Mutational analysis of a minibinder against a bacterial DUF6362 protein

The target was a bacterial DUF6362 domain-containing protein.

Target sequence: MSNEKKLQPVESYVEERLRSAARTLRRLPDTKVQGYFSAWPAIIREPLEILQMEPEPMRVRPSMEDITEMEEVLFVWLKFLEPEERRLVWLRAERVRWKLICWRFGVGRTKAWEMYRTALARIGAKLH

Starting minibinder: QEKKKEEIELFIKLLRGYHKFKKLLEKEIVGDPSQDKEIDKEYNDLSKERSEYKEEIKKLRKQ

Predicted complex (target, then binder):
């Protein structure tokens, strides 16, 4: 039995917040499309044109609460980390497989996991 | 009406900043340590820009 695969409660919380931030960042609307709609005057458009502006399965847009939580991660939490730690935690937040991470960092799985857990713990230690 | 338009423009600027930050993280992930100072400077510039826009939005909402 190995506790290398286990996270303490605060580390698990930090991990989930990082993953949520990555999801929110990916789901932010495109500013070109968003600017187009926000600049429109109050002219009534035909329903067909509106429906054609939602052609593909749309990603659910993040709420303002999601964005606020994302900002704390990106602009506060990530600044607690050394650049190498930041690379590692963000790769995991984007759900990159451990095999690729180990190859990228030139380390084995045990060391990569220890670096990851240490980074999550460093963030966790700064939370009150 | 004018405040609402101004607030929307500030939010659009925030969104552009978040997209720039997304690209910065991608650059950091694929980059090497020699780029760390440049990336940190860009990090700080984007963070300051975001803070300025957030403050302007707060001012508009308090008026």
């Amino acid at each position: 039995m190995s506790n290398e695969k286990k996270l303490q409660p605060v580390e698990s919380y930090v991990e989930e917040r990082l993953r949520s931030a990555a999801r929110t960042l990916r789901r932010l609307p495109d500013t070109k499309v968003q600017g187009y709609f926000s600049a429109w005057p109050a002219i009534i458009r035909e329903p067909l044109e509106i429906l054609q502006m939602e052609p593909e399965p749309m990603r659910v847009r993040p709420s303002m609460e999601d964005i606020t939580e994302m900002e704390e991660v990106l602009f506060v939490w990530l600044k607690f980390l050394e650049p190498e730690e930041r690379r590692l935690v963000w790769l995991r937040a984007e759900r990159v497989r451990w095999k690729l991470i180990c190859w990228r960092f030139g380390v084995g799985r045990t060391k990569a996991w220890e670096m990851y857990r240490t980074a999550l713990a460093r963030i966790g230690a700064k939370l009150h | 009406q004018e405040k609402k338009k101004e607030e929307i423009e500030l939010f659009i600027k925030l969104l552009r900043g978040y997209h720039k930050f997304k690209k910065l993280l991608e650059k950091e992930i694929v980059g090497d340590p020699s780029q760390d100072k440049e990336i940190d400077k860009e990090y700080n510039d984007l963070s300051k820009e975001r803070s300025e826009y957030k403050e302007e939005i707060k001012k508009l909402r308090k008026q």

All structures and binding effects described here were computed, and none was measured.

The first mutant, Y18H, was made on the starting design, which served as the initial template. Tyr18, in the binder's first helix, packed against target Leu28, Ile67, Met70, Glu71 and Phe75 and hydrogen-bonded to Glu71. The mutation was predicted to destabilize the complex greatly, and no reliable binding mode emerged. The smaller, more polar histidine probably could neither fill this largely hydrophobic site nor reach Glu71 as the tyrosine hydroxyl had.

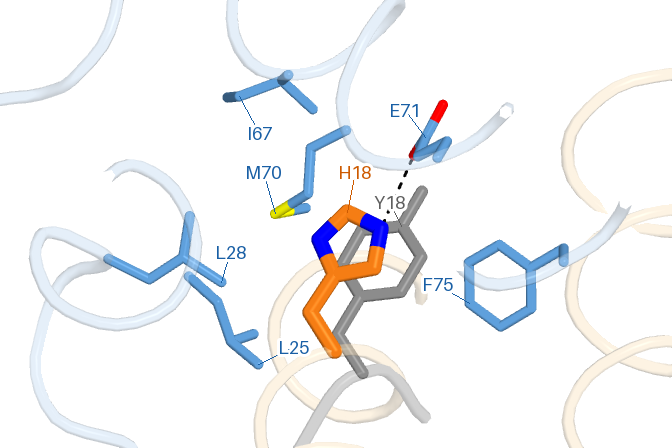
Y18H near target Leu28, Ile67, Met70, Glu71 and Phe75, with the old side chain in gray, the new one in orange and target residues in blue. Dashes in these pictures mark polar contacts in a single prediction; only those that persist from model to model count as bonds in the text.

L15S/S47F altered both helices. Leu15, in the first, lay against Pro29 and Thr31 of a target loop, while Ser47, in the second, touched target Phe75. This mutant was a much poorer predicted binder than the template and could not be placed with confidence. Serine may have removed useful hydrophobic contact, or phenylalanine may have crowded Phe75, but the two effects could not be separated.

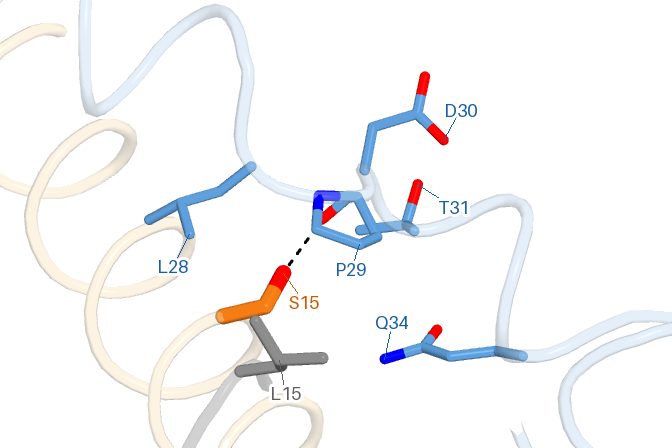
L15S beside the target segment Leu28 to Thr31 and Gln34.

I29W enlarged a residue near the end of the binder's first helix, where isoleucine rested on target Trp90 and Leu91. A large destabilization was predicted. The tryptophan kept Leu91 and reached Val96 but lost Trp90. Binder residues 29 and 30 formed backbone hydrogen bonds to target Arg104, while binder Glu28 stopped packing against target Arg86. The indole was probably too bulky to sit where isoleucine had.

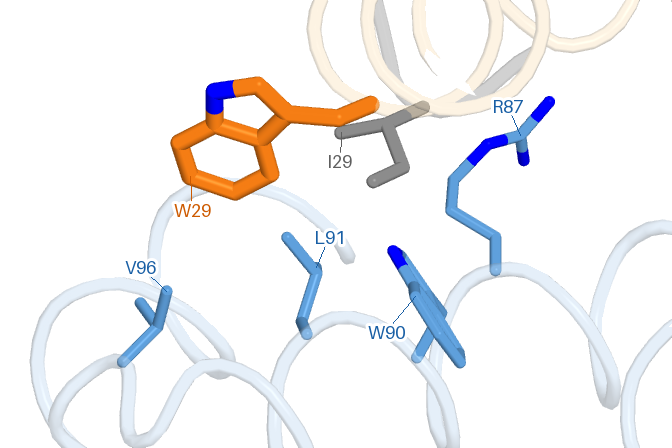
I29W with target Arg87, Trp90, Leu91 and Val96.

In Y43E, the residue replaced was a second-helix tyrosine that hydrogen-bonded to the backbone of target Leu74 and packed against Leu78, Lys79 and Arg86. Predicted binding was far poorer, and the model settled on no dependable arrangement. Although glutamate might have paired with the nearby basic residues, charge apparently could not substitute for the broad surface of the ring.

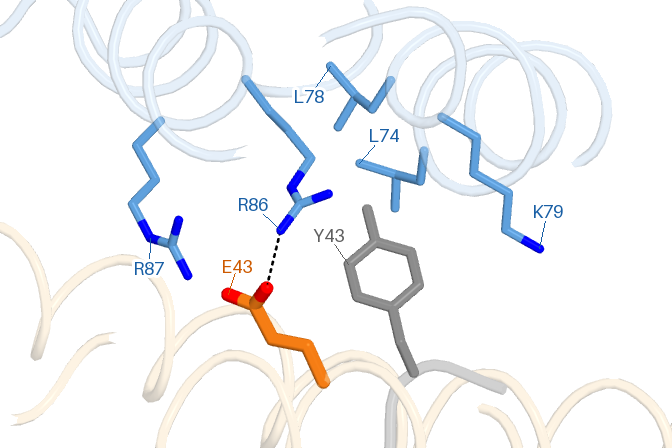
Y43E with target Leu74, Leu78, Lys79, Arg86 and Arg87.

Y18S returned to the binder tyrosine that lay among target Leu28, Ile67, Met70 and Phe75 and bonded to Glu71. The complex was predicted to be severely destabilized, with the binder's position left uncertain. Serine retains a hydroxyl but holds it close to the backbone. Together with Y18H, this suggested that the site needed the size and reach of tyrosine.

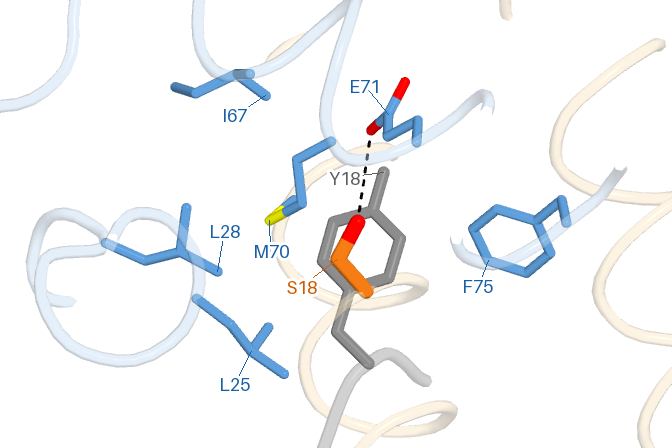
Y18S with target Leu25, Leu28, Ile67, Met70, Glu71 and Phe75.

H19F changed the adjacent first-helix residue, which touched target Leu28 and hydrogen-bonded to the backbone of Pro29. The result was a far poorer predicted binder with no well-defined docking geometry. Phenylalanine has no side-chain hydrogen-bond donor, so the target's backbone carbonyl probably lost a partner that helped position the binder along the loop.

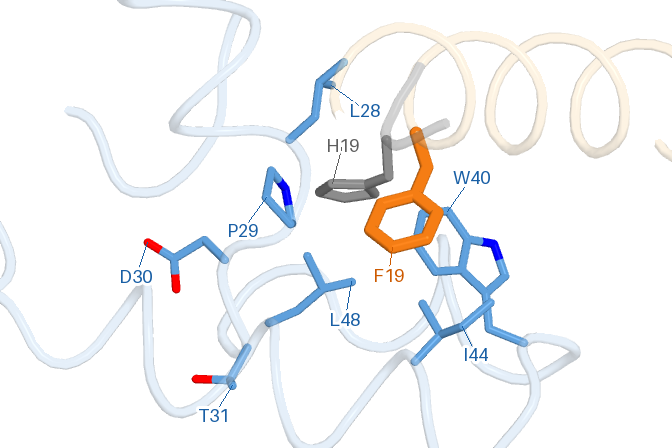
H19F near target Leu28 to Thr31, Trp40, Ile44 and Leu48.

K22D reversed the charge of a first-helix lysine that lay against target Leu25. This was predicted to destabilize the complex sharply, and no trustworthy interface was obtained. The aliphatic stem of lysine can cover a leucine, whereas aspartate is short and polar and also favors helices less. Either difference could have contributed.

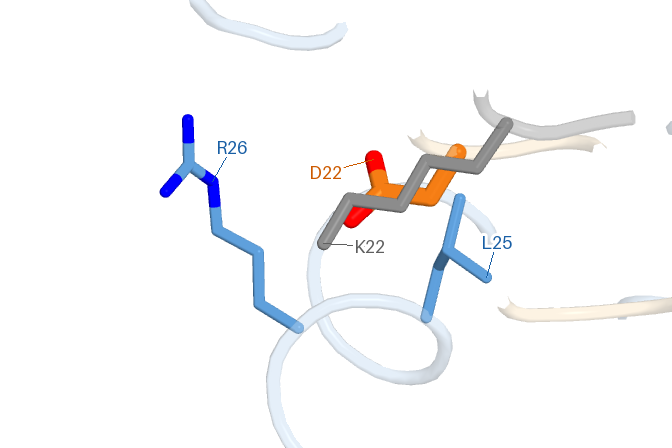
K22D with target Leu25 and Arg26.

K54R exchanged one basic residue for another in the second helix, where Lys54 packed against target Glu71 and formed a salt bridge with it. The mutant was a better predicted binder and became the template. Arg54 retained the salt bridge, though not the packing. Its guanidinium group may have met the carboxylate with more favorable geometry, but the contacts alone did not account for the gain.

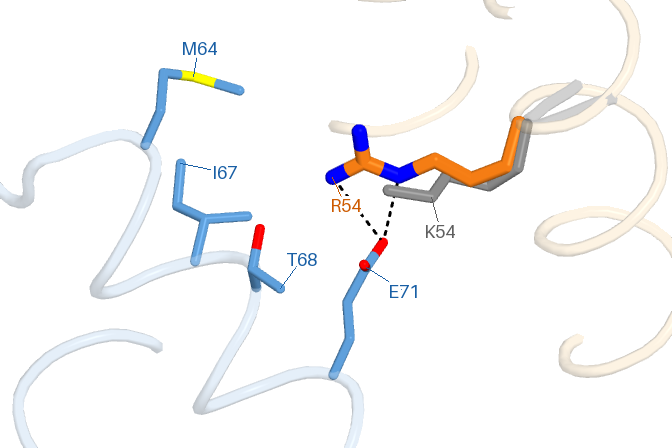
K54R with target Met64, Ile67, Thr68 and Glu71.

R50I was introduced one helical turn away, at a binder arginine that packed against target Glu71 and Phe75 and also formed a salt bridge with Glu71. Predicted stability fell steeply. Ile50 touched only Phe75. Although binder Arg54 now packed against Glu71, binder Phe11, Ile29 and Asp36 lost their packing against target Met64, Trp90 and Pro83, respectively. These scattered changes suggested that the Arg50 salt bridge helped to seat the whole binder.

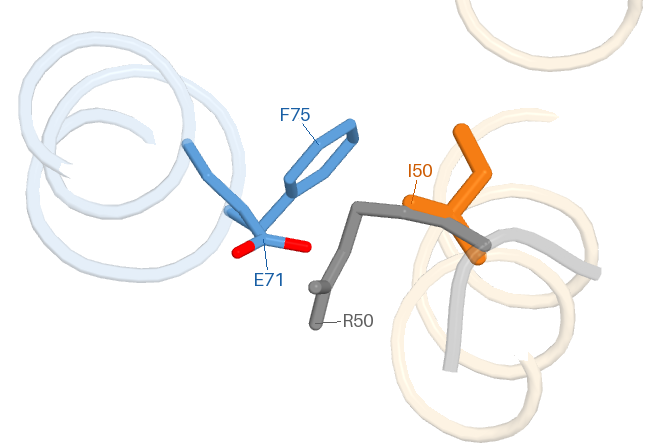
R50I with target Glu71 and Phe75.

R16Q/P33L combined mutations at first-helix Arg16, which contacted target Thr31, and second-helix Pro33, which only grazed target Arg87. The pair gave a poorer predicted binder, so the template was retained. Gln16 still contacted Thr31, Leu33 packed against Arg87, and binder Tyr43 gained packing with target Leu74 and Phe75. The added contacts did not explain the decline, and neither mutation could be singled out.

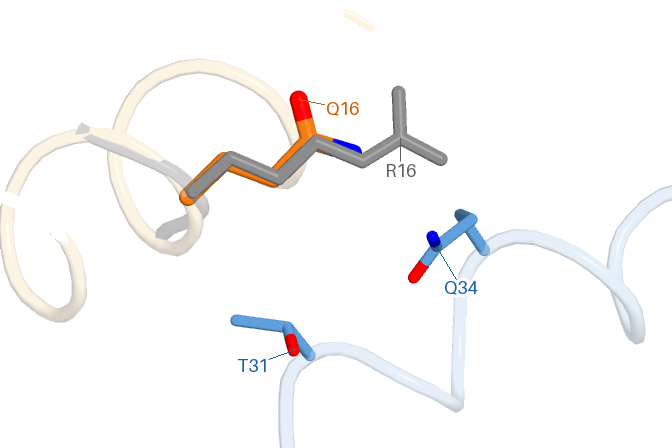
R16Q with target Thr31 and Gln34.

V30K/G31S modified the junction between the binder's helices. Val30, at the end of the first helix, made marginal contact with target Arg104, and Gly31, in the loop, formed a backbone hydrogen bond with that residue. Together the mutations were predicted to stabilize the complex, and both joined K54R in the template. Lys30 remained peripheral. Ser31 kept the Arg104 bond and added side-chain and backbone hydrogen bonds to target Arg87, which also bonded to the backbone of binder Asp32. This polar network may have helped, although neither mutation was tested alone.

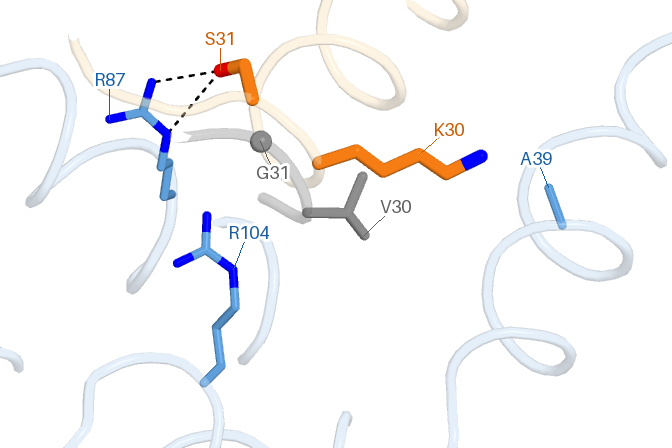
V30K/G31S with target Ala39, Arg87 and Arg104.

D36S/R50S replaced two charged residues in the second helix. Asp36 packed against target Pro83 and formed a salt bridge with Arg87, while Arg50 paired with target Glu71 and lay against Phe75. The mutant was a far poorer predicted binder. The serines kept the Pro83 and Phe75 contacts, but both salt bridges disappeared. Binder Phe11 moved from target Met64 to Pro47, and binder Ile8 and Ile12 met target Trp40 and Phe37, respectively. Losing the ion pairs probably let the interface rearrange, though the share due to each was unresolved.

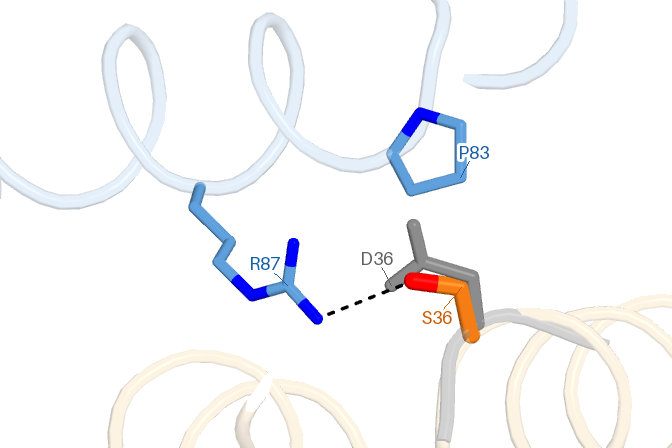
D36S with target Pro83 and Arg87, with the old binder superimposed on the new pose.

E28D shortened an acidic side chain late in the first helix. Glu28 packed against target Arg86 and Arg87, formed a salt bridge with Arg86 and made a backbone hydrogen bond with Arg87. Predicted binding improved, and the mutation was carried into the template. Asp28 gave up the packing but kept the backbone bond and formed salt bridges with both arginines, suggesting that the shorter side chain placed its charge better. Binder Ser31 and Asp32 lost their bonds to Arg87, so those bonds appeared dispensable in this background.

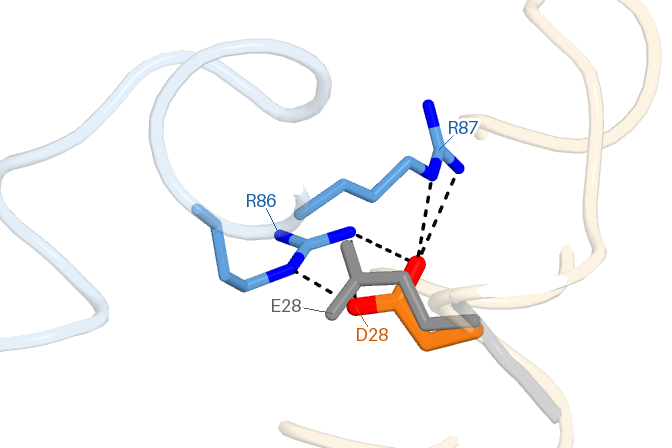
E28D with target Arg86 and Arg87, with the old binder overlaid on the new pose.

I29F placed a ring at the binder isoleucine that packed against target Trp90 and Leu91 and now also made a backbone hydrogen bond with Arg104. The prediction was for a much less stable complex. Phe29 kept Leu91 and the backbone bond and packed against Arg104, but lost Trp90. New contacts from binder Asp28 and Ser31 to target Arg87, and from binder Tyr43 to the target Leu74 backbone, did not compensate. Both aromatic replacements had thus lost Trp90, which pointed to a site shaped for a compact aliphatic residue.

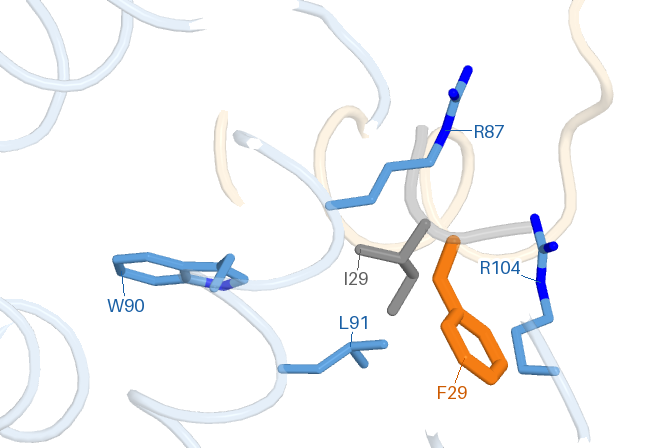
I29F with target Arg87, Trp90, Leu91 and Arg104.

S31V/R50E changed the loop serine whose backbone bonded to target Arg104 and the second-helix arginine that engaged target Glu71 and Phave75's ring. The combination was predicted to destabilize the complex heavily. Val31 only brushed target Arg87 and Arg104, and Glu50 stayed against Phe75 while bringing a negative charge close to Glu71. Binder Tyr43 gained contacts with target Leu74, Leu78 and Lys79. Charge repulsion was a plausible cause, consistent with the poor showing of every mutant lacking Arg50, but the loop mutation may also have contributed.

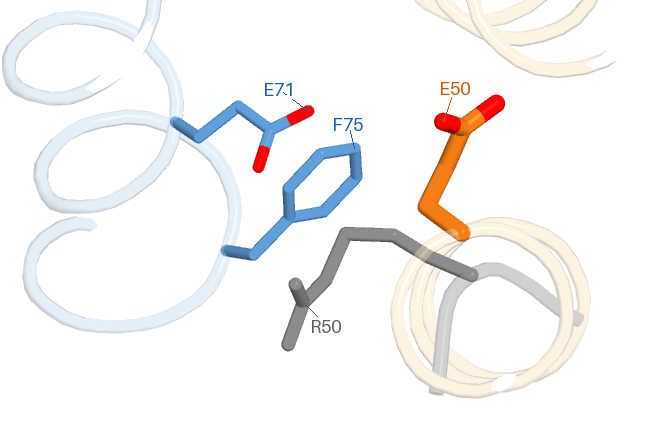
R50E with target Glu71 and Phe75.

I8L altered an early first-helix residue that had no persistent contact with the target. Predicted stability was essentially unchanged, and the mutation was not adopted. Leu8 packed against target Phe37 and Pro47, but these contacts, probably at the fringe of the interface, brought no evident benefit.

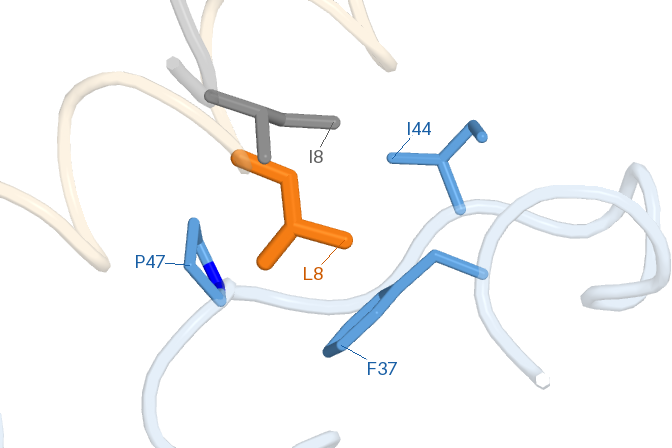
I8L with target Phe37, Ile44 and Pro47.

The best design overall was E28D/V30K/G31S/K54R, a far better predicted binder than the starting design, with a confidently modelled interface.

Its sequence was: QEKKKEEIELFIKLLRGYHKFKKLLEKDIKSDPSQDKEIDKEYNDLSKERSEYREEIKKLRKQ

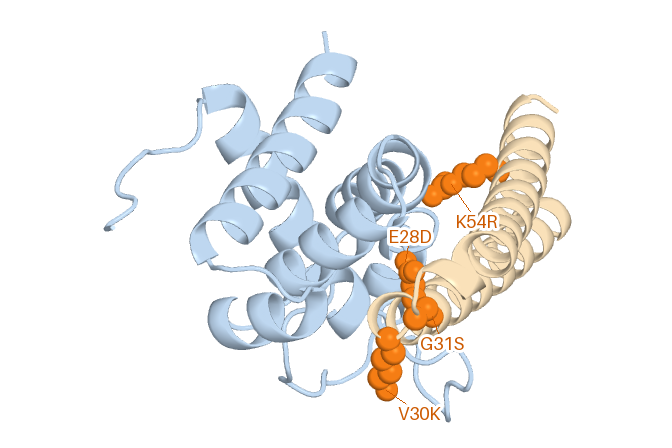
The final complex, with the target in pale blue, the binder in pale orange and the side chains that differ from the start as orange spheres.

Overall, the predictions favored a binder that combined close hydrophobic fit with complementary charges. In the first helix, they favored Tyr18 in the hydrophobic site beside target Glu71, a hydrogen-bond donor such as His19 for the target Pro29 backbone, the long Lys22 over target Leu25, and the compact Ile29 on target Trp90 and Leu91. Binder Phe11, Leu15, Phe21 and Leu25 supplied further packing but were not varied individually. In the second helix, tyrosine was preferred to glutamate at position 43, although it packed only against target Arg86 in the final model.

Target Glu71 was best matched by binder arginines at 50 and 54, and target Arg86 and Arg87 by binder Asp28, with Asp36 and Asp40 providing further salt bridges. Lys30 and Ser31 were favored as a pair at the turn near target Arg104. The predictions argued against smaller residues at binder position 18, phenylalanine at 19, acids at 22 or 43, aromatic rings at 29, and removal or reversal of the charge at 50.